Variants of a nanobody against a katanin p80 protein

The target was a katanin p80 subunit C-terminal domain-containing protein from Brassicaceae.

Target sequence: MEKMADNAVTADVLVIITERNEILTLDTCTSLLPILTGLIEIDMDQHLSVSLDLLLKLVRMYGSPIYSTLSAPASVGVDIQAKQMLRYSRCFVELEKAKACLPSLSRGGLVAKTVLELNLAFQEVS

Starting nanobody, numbered sequentially along the chain: DVQLQASGGGSVQAGGSLRLSCVASQNLSTWSIWGWYRQVPGSQRERVALISNKSAAYAGSVEGRFTISRDNAKNSIYLQMNNLKPEDSAVYYCRAIDPGDYWGQGTQVTVSS

Predicted complex (target, then binder):
Amino acid sequence: MEKMADNAVTADVLVIITERNEILTLDTCTSLLPILTGLIEIDMDQHLSVSLDLLLKLVRMYGSPIYSTLSAPASVGVDIQAKQMLRYSRCFVELEKAKACLPSLSRGGLVAKTVLELNLAFQEVS
Amino acid sequence: DVQLQASGGGSVQAGGSLRLSCVASQNLSTWSIWGWYRQVPGSQRERVALISNKSAAYAGSVEGRFTISRDNAKNSIYLQMNNLKPEDSAVYYCRAIDPGDYWGQGTQVTVSS
Repeated sequence: MEKMADNAVTADVLVIITERNEILTLDTCTSLLPILTGLIEIDMDQHLSVSLDLLLKLVRMYGSPIYSTLSAPASVGVDIQAKQMLRYSRCFVELEKAKACLPSLSRGGLVAKTVLELNLAFQEVS
Repeated sequence: DVQLQASGGGSVQAGGSLRLSCVASQNLSTWSIWGWYRQVPGSQRERVALISNKSAAYAGSVEGRFTISRDNAKNSIYLQMNNLKPEDSAVYYCRAIDPGDYWGQGTQVTVSS
């Protein structure tokens, strides 16, 4: 009975987080991505746009370092700190799960525009 | 310090299946990330699949055909490869991150038409 209220609170928190770059660390991104994936899978209009907007921001902020780091060993023998490699790898798995949800969305309007922007952002970092 | 041993490669006709295995010489934590990569001579090594304790991610070219799995009790991961195509022919390398970054020696997969 409170599902709409819980999702509305979650969506309000996501808007605040989207506006505050200092909260969006790599570890925070790893924690937020499963929440975003869950909201995208629910596919409710009230929360979908906010979830996609935050996902797009995370891809733009962290996509390049995540994808380039995990392309190793194509990178010449660079000593990447092992803890940092693990942090990127964990975030990558969650980011790819969220990305995998995008093709199943069949929405028009603003959602379709944001999905297009997401696909372009993923192409740019891959 | 940690050594990964990959096995299970071989030759198979298109449409066939193979199961790759990778075992670590020491117990790795449940927080570790493991994966499979593949490389064709003259090309960069490409990511095929990664697995955490909870989640797995796949390259688009293998989605739906390959399944990565993990058995922490055996310090092992596996790659079940179904509906193999000639384009899947490569040396397959396993990788583990915990927090060190470790690679196996590779196992050859050859898919003939």

All structures and binding effects described here were computed, not measured.

The first mutant combined A56E in CDR2 with P99W in CDR3. The starting design could not be placed reliably on the target, so the contacts of Ala56 and Pro99 were unknown. Against this parent, A56E+P99W was predicted to make a poorer binder. Its placement was also uncertain, leaving the loss unexplained.

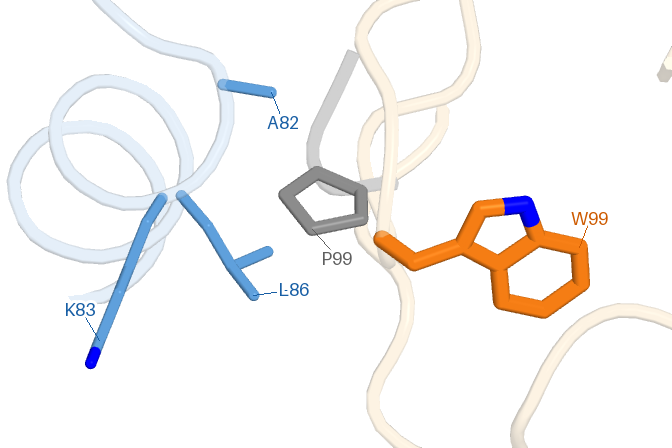
P99W near target Ala82, Lys83 and Leu86, with the old side chain gray, the new one orange and target residues blue. In every panel, a dashed line is a polar contact in that particular model; a bond that most other predictions lack is treated as absent in the text.

P99F replaced the same proline, its contacts still unknown, with a smaller aromatic residue. Evaluated against the target, the mutant showed a loss in predicted affinity. No dependable model of the complex emerged to show why.

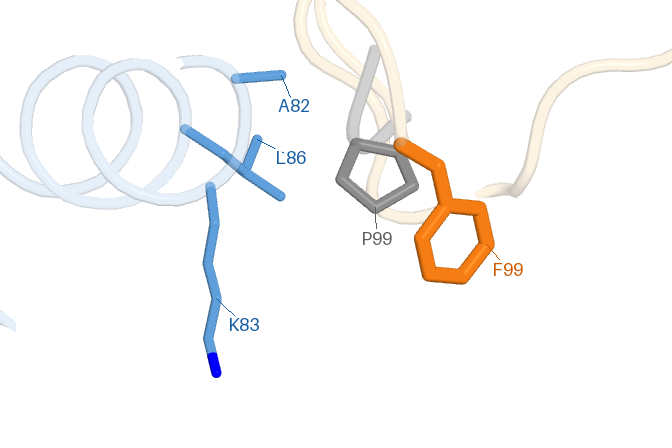
P99F near target Ala82, Lys83 and Leu86.

W31E+P99D put acidic side chains in place of Trp31 in CDR1 and Pro99, neither of which had assignable contacts. Checked in silico, it looked like a large improvement and became the parent. Glu31 formed a salt bridge with target Arg90, while Asp99 grazed target Ala82. Charge pairing may have helped settle the nanobody on this helix, although the effects of the two replacements could not be separated.

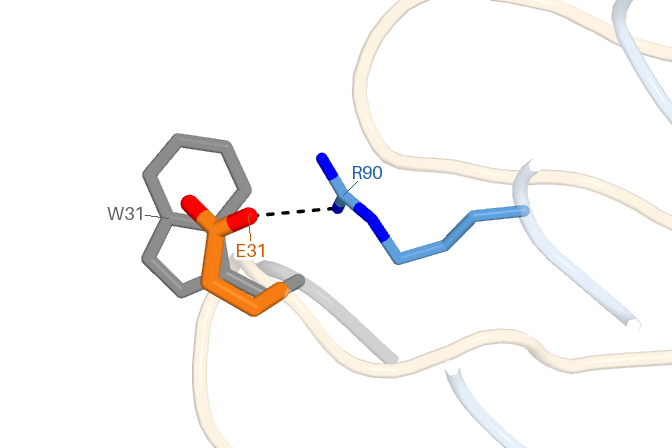
W31E beside target Arg90.

In CDR2, S52K lengthened a residue that lightly touched target Val93. This replacement severely hurt predicted binding, and the complex was no longer well defined. A long, positively charged side chain may have been too large for the space around Ser52.

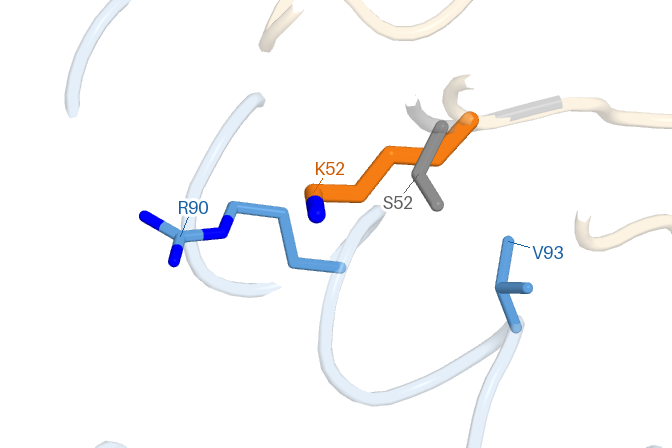
S52K near target Arg90 and Val93.

E31V exchanged the glutamate paired with target Arg90 for a small, branched hydrophobic residue. Relative to the parent, it was predicted to make a better binder and was carried forward. Val31 rested against Arg90 and made a backbone hydrogen bond to it. The salt bridge was thus dispensable, perhaps because arginine also offers an aliphatic stem that valine can cover without the cost of desolvating a carboxylate.

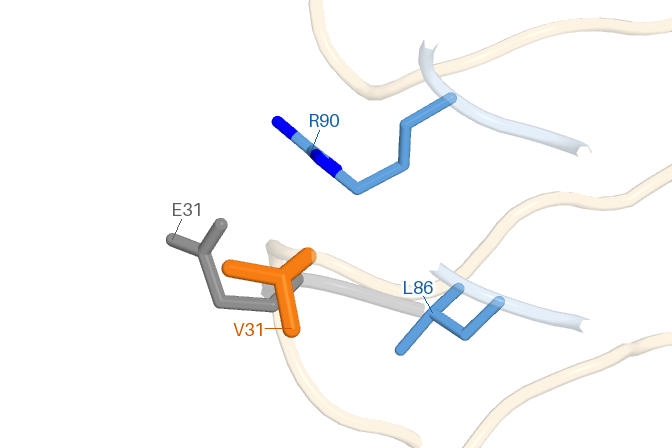
E31V near target Leu86 and Arg90.

S52W replaced a serine that now brushed target Val93 and Glu94. The computed result was a large loss in affinity, with no reliable placement on the target. As with lysine, a lack of room was the likely cause.

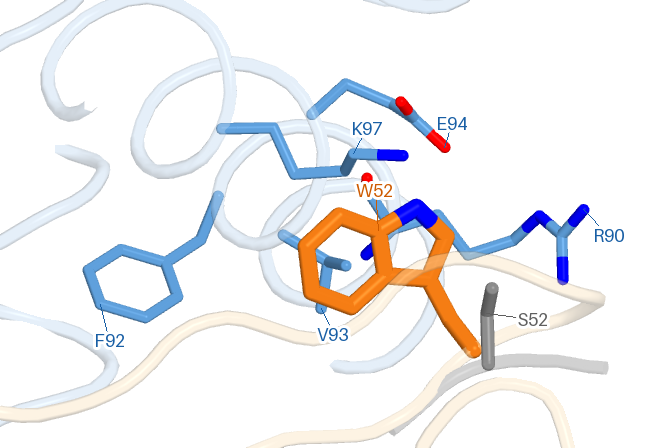
S52W laid onto the parent's pose, with target Arg90, Phe92, Val93, Glu94 and Lys97.

I33V+S55N altered Ile33 in CDR1, which lay against target Leu86, Ser89 and Arg90, and Ser55 in CDR2, which hydrogen-bonded to target Glu94 and leaned on Lys97. In silico, the pair appeared to be an improvement, and both replacements entered the parent. Val33 and Asn55 kept the same partners, so the contacts did not explain the gain. A subtly better fit at either position was possible.

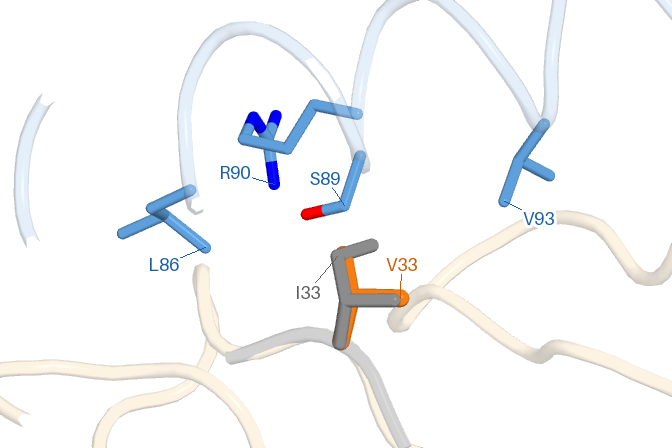
I33V among target Leu86, Ser89, Arg90 and Val93.

The next replacement, L50Y, concerned a CDR2 leucine packed against target Phe92. It greatly weakened predicted binding and left the nanobody without a well-defined position. The larger, rigid ring probably fitted poorly where the aliphatic side chain had been.

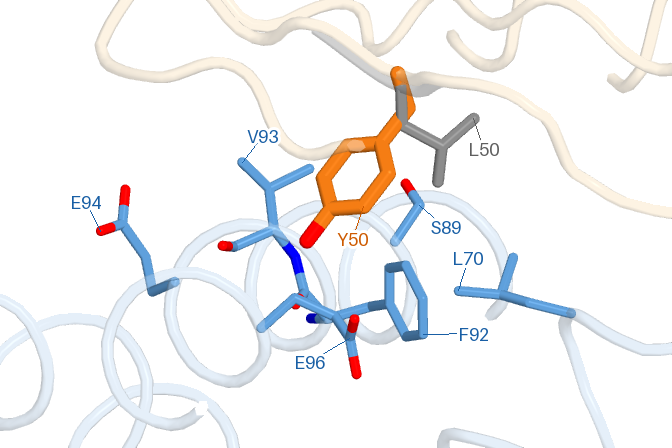
L50Y laid onto the parent's pose, with target residues including Leu70, Ser89, Phe92 and Val93.

N55Y+D101N changed Asn55, which engaged target Glu94 and Lys97, and Asp101 in CDR3, which skimmed target Ala82 and Met85. Compared with the parent, it was predicted to be a far poorer binder. Tyr55 lay against target Val93 and Lys97 but lacked the hydrogen bond to Glu94, and Asn101 kept only slight contact with Ala82. The lost bond, the lost negative charge or both could have been responsible.

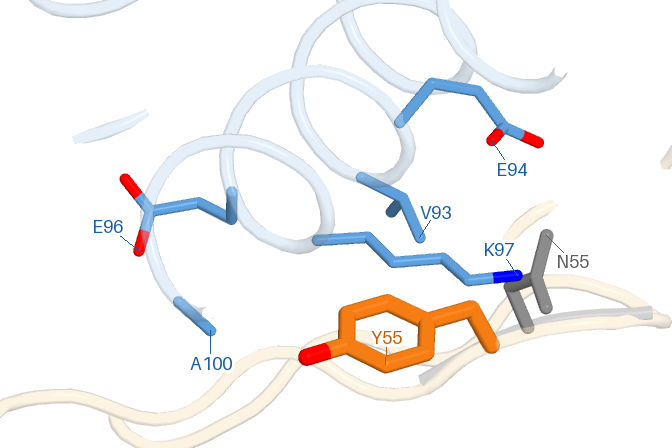
N55Y near target Val93, Glu94, Glu96, Lys97 and Ala100.

D99Y replaced an aspartate in marginal contact with target Asp79 and Ala82. Modelled against the target, it gave a steep drop in affinity and no trustworthy binding geometry. All three mutants with an aromatic residue at position 99 had fallen below their parents, suggesting that a bulky ring suited this part of CDR3 poorly.

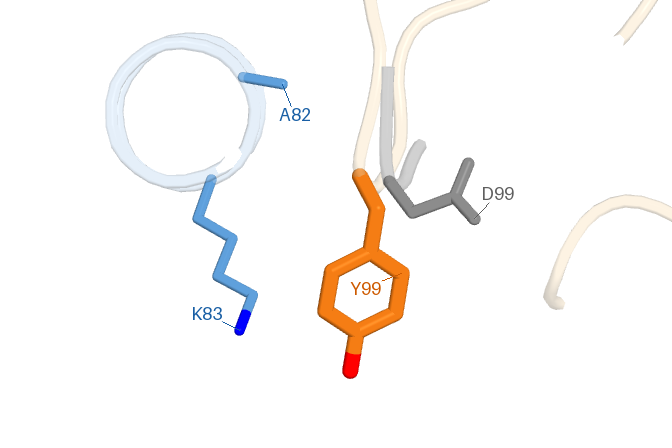
D99Y laid onto the parent's pose, with target Ala82 and Lys83.

D98L+D101L made two CDR3 aspartates hydrophobic. Asp98 had lightly touched target Ala82 and Leu86, and Asp101 target Ala82 and Met85. On computational testing, the mutant looked like a major setback and could not be positioned with confidence. Such faint original contacts did not account for the loss, but one or both aspartates may have supported the loop's shape or a favorable overall charge.

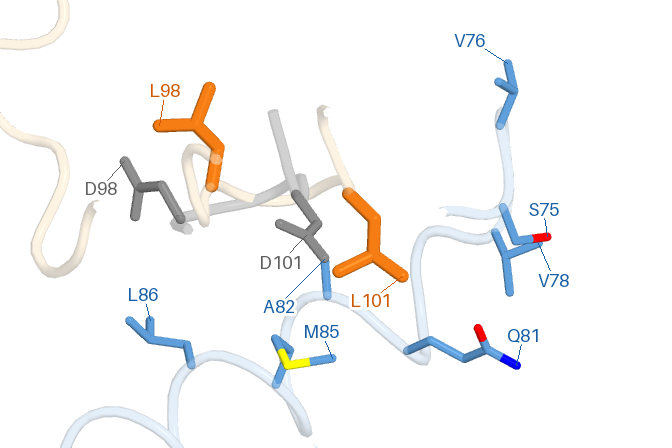
D98L+D101L with target residues including Gln81, Ala82, Met85 and Leu86.

L50M offered target Phe92 a flexible hydrophobic side chain similar in size to the leucine it replaced. This left predicted binding essentially unchanged, and the parent was retained. Met50 still met Phe92, although binder Val31 lost its packing against target Arg90. Position 50 appeared to tolerate a change of shape when size and nonpolar character were preserved.

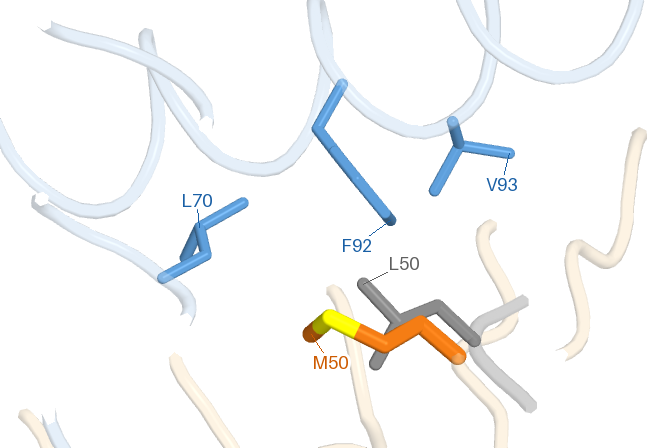
L50M near target Leu70, Phe92 and Val93.

L50Y+A56P changed both the leucine on target Phe92 and Ala56, which just reached target Val93. Set against the parent, the mutant was predicted to be a much poorer binder. Tyr50 packed against target Leu70, Ser89 and Phe92, and Pro56 grazed target Lys97, but binder Val33 no longer rested on target Arg90. Since L50Y alone had also fared badly, the tyrosine may have gained its extra contacts at the expense of the surrounding fit. The proline's share was unclear.

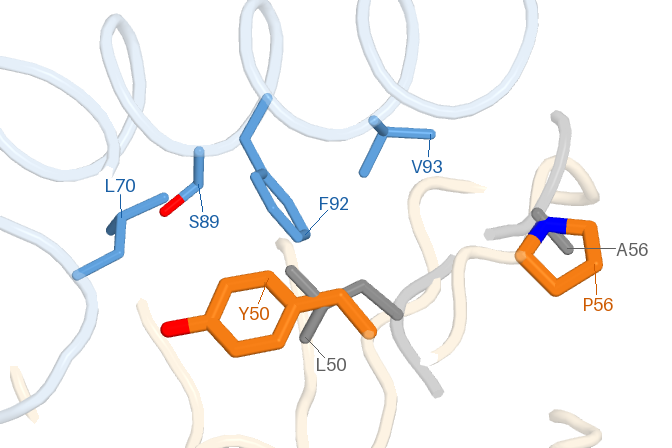
L50Y+A56P with target Leu70, Ser89, Phe92 and Val93.

L50N+A56G made the residue facing target Phe92 polar and removed the methyl group near target Val93. The calculation returned a large loss in affinity. The nanobody shifted, leaving Asn50 in only glancing contact with target Leu70, Phe92 and Val93, and Gly56 with target Lys97. An amide was probably a poor partner for this hydrophobic patch, though glycine may also have loosened CDR2.

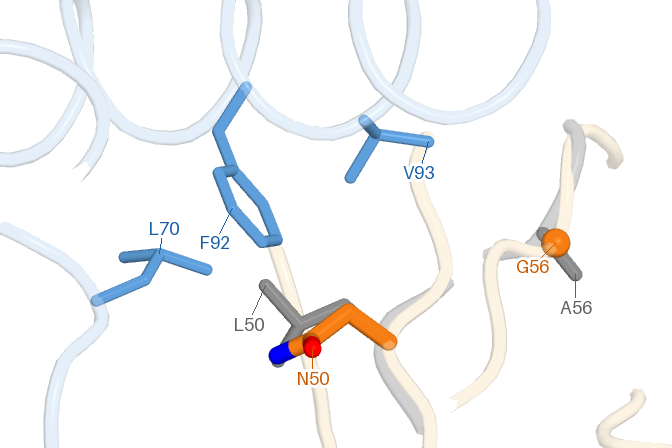
L50N+A56G with target Leu70, Phe92 and Val93.

S32N+D101G replaced Ser32 in CDR1, which brushed target Leu86, and Asp101, at the edge of target Ala82 and Met85. Examined in silico, it looked far worse than the parent. Asn32 lightly touched target Leu86 and Arg90, while Gly101 had no consistent partner. The nanobody moved so that its framework residues Tyr37 and Arg47 met target Ser71, but Val31 lost both its hydrogen bond and its packing with Arg90, and Val33 lost its packing with Leu86. The new framework contacts apparently did not make up for the CDR1 losses, and either replacement could have caused the shift.

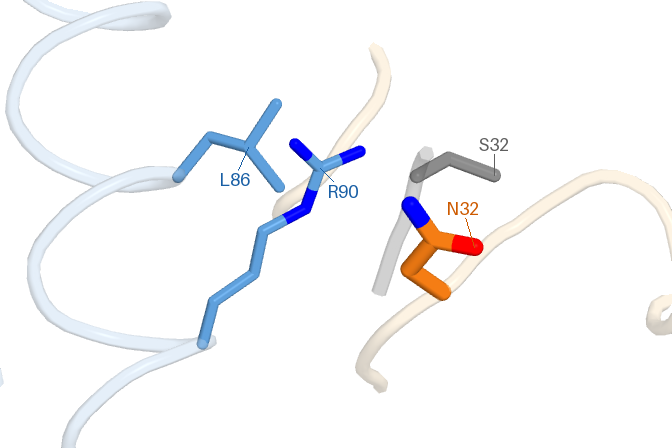
S32N near target Leu86 and Arg90.

D99E added a methylene group to the aspartate bordering target Asp79 and Ala82. It made little difference to predicted binding and was not adopted. Glu99 only grazed Ala82, consistent with a peripheral position that accepted either acidic side chain.

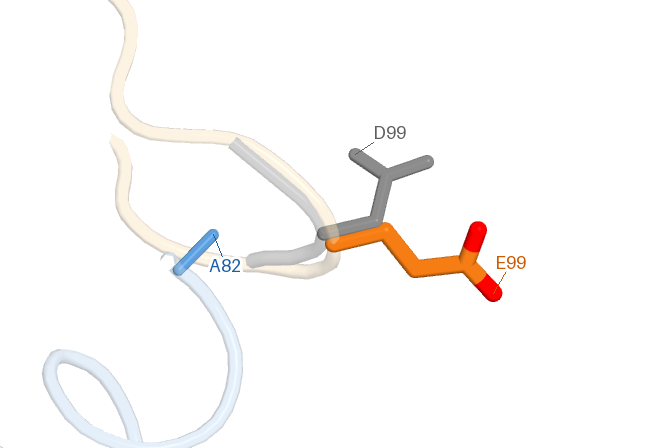
D99E beside target Ala82.

The best design overall was W31V+I33V+S55N+P99D relative to the start. It was predicted to bind far better than the starting nanobody, and its interface was modelled with moderate confidence.

Final sequence: DVQLQASGGGSVQAGGSLRLSCVASQNLSTVSVWGWYRQVPGSQRERVALISNKNAAYAGSVEGRFTISRDNAKNSIYLQMNNLKPEDSAVYYCRAIDDGDYWGQGTQVTVSS

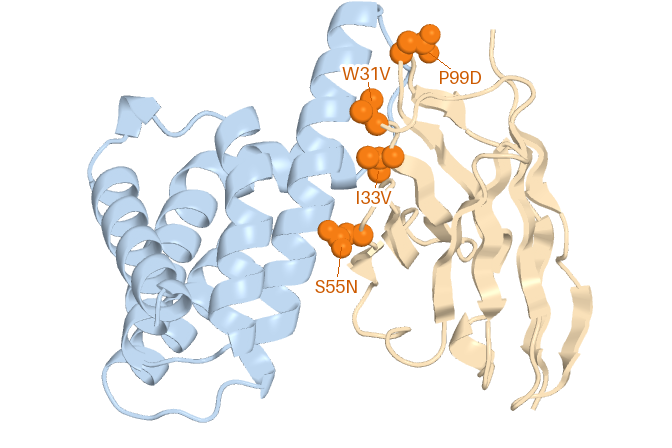
The final complex, with the target pale blue, the binder pale orange and side chains that differ from the start as orange spheres.

The predictions favored a binder that covered this largely helical site with modestly sized side chains. In CDR1, small branched residues served best, with Val31 on target Arg90 and Val33 across target Leu86, Ser89 and Arg90. In CDR2, the models favored leucine or methionine at position 50 against target Phe92, and a small hydrogen-bonding residue such as Asn55 beside target Glu94 and Lys97. Further contacts came from positions that were never varied: binder Ala57 on target Glu96, binder Ile97 on target Met85 and Leu86, framework Arg47 and Trp103 on target Phe92 and Pro73, respectively, and a hydrogen bond from framework Tyr37 to the backbone of target Leu70.

At the binder's lighter points of contact, the predictions favored serine at position 52 and an acidic residue at 99. They also supported keeping Asp98 and Asp101, although these were changed only in double mutants. They argued against large side chains at 52, aromatic rings at 99 and tyrosine at 50 and, less certainly, against a polar residue at 50 or giving up the hydrogen bond at 55.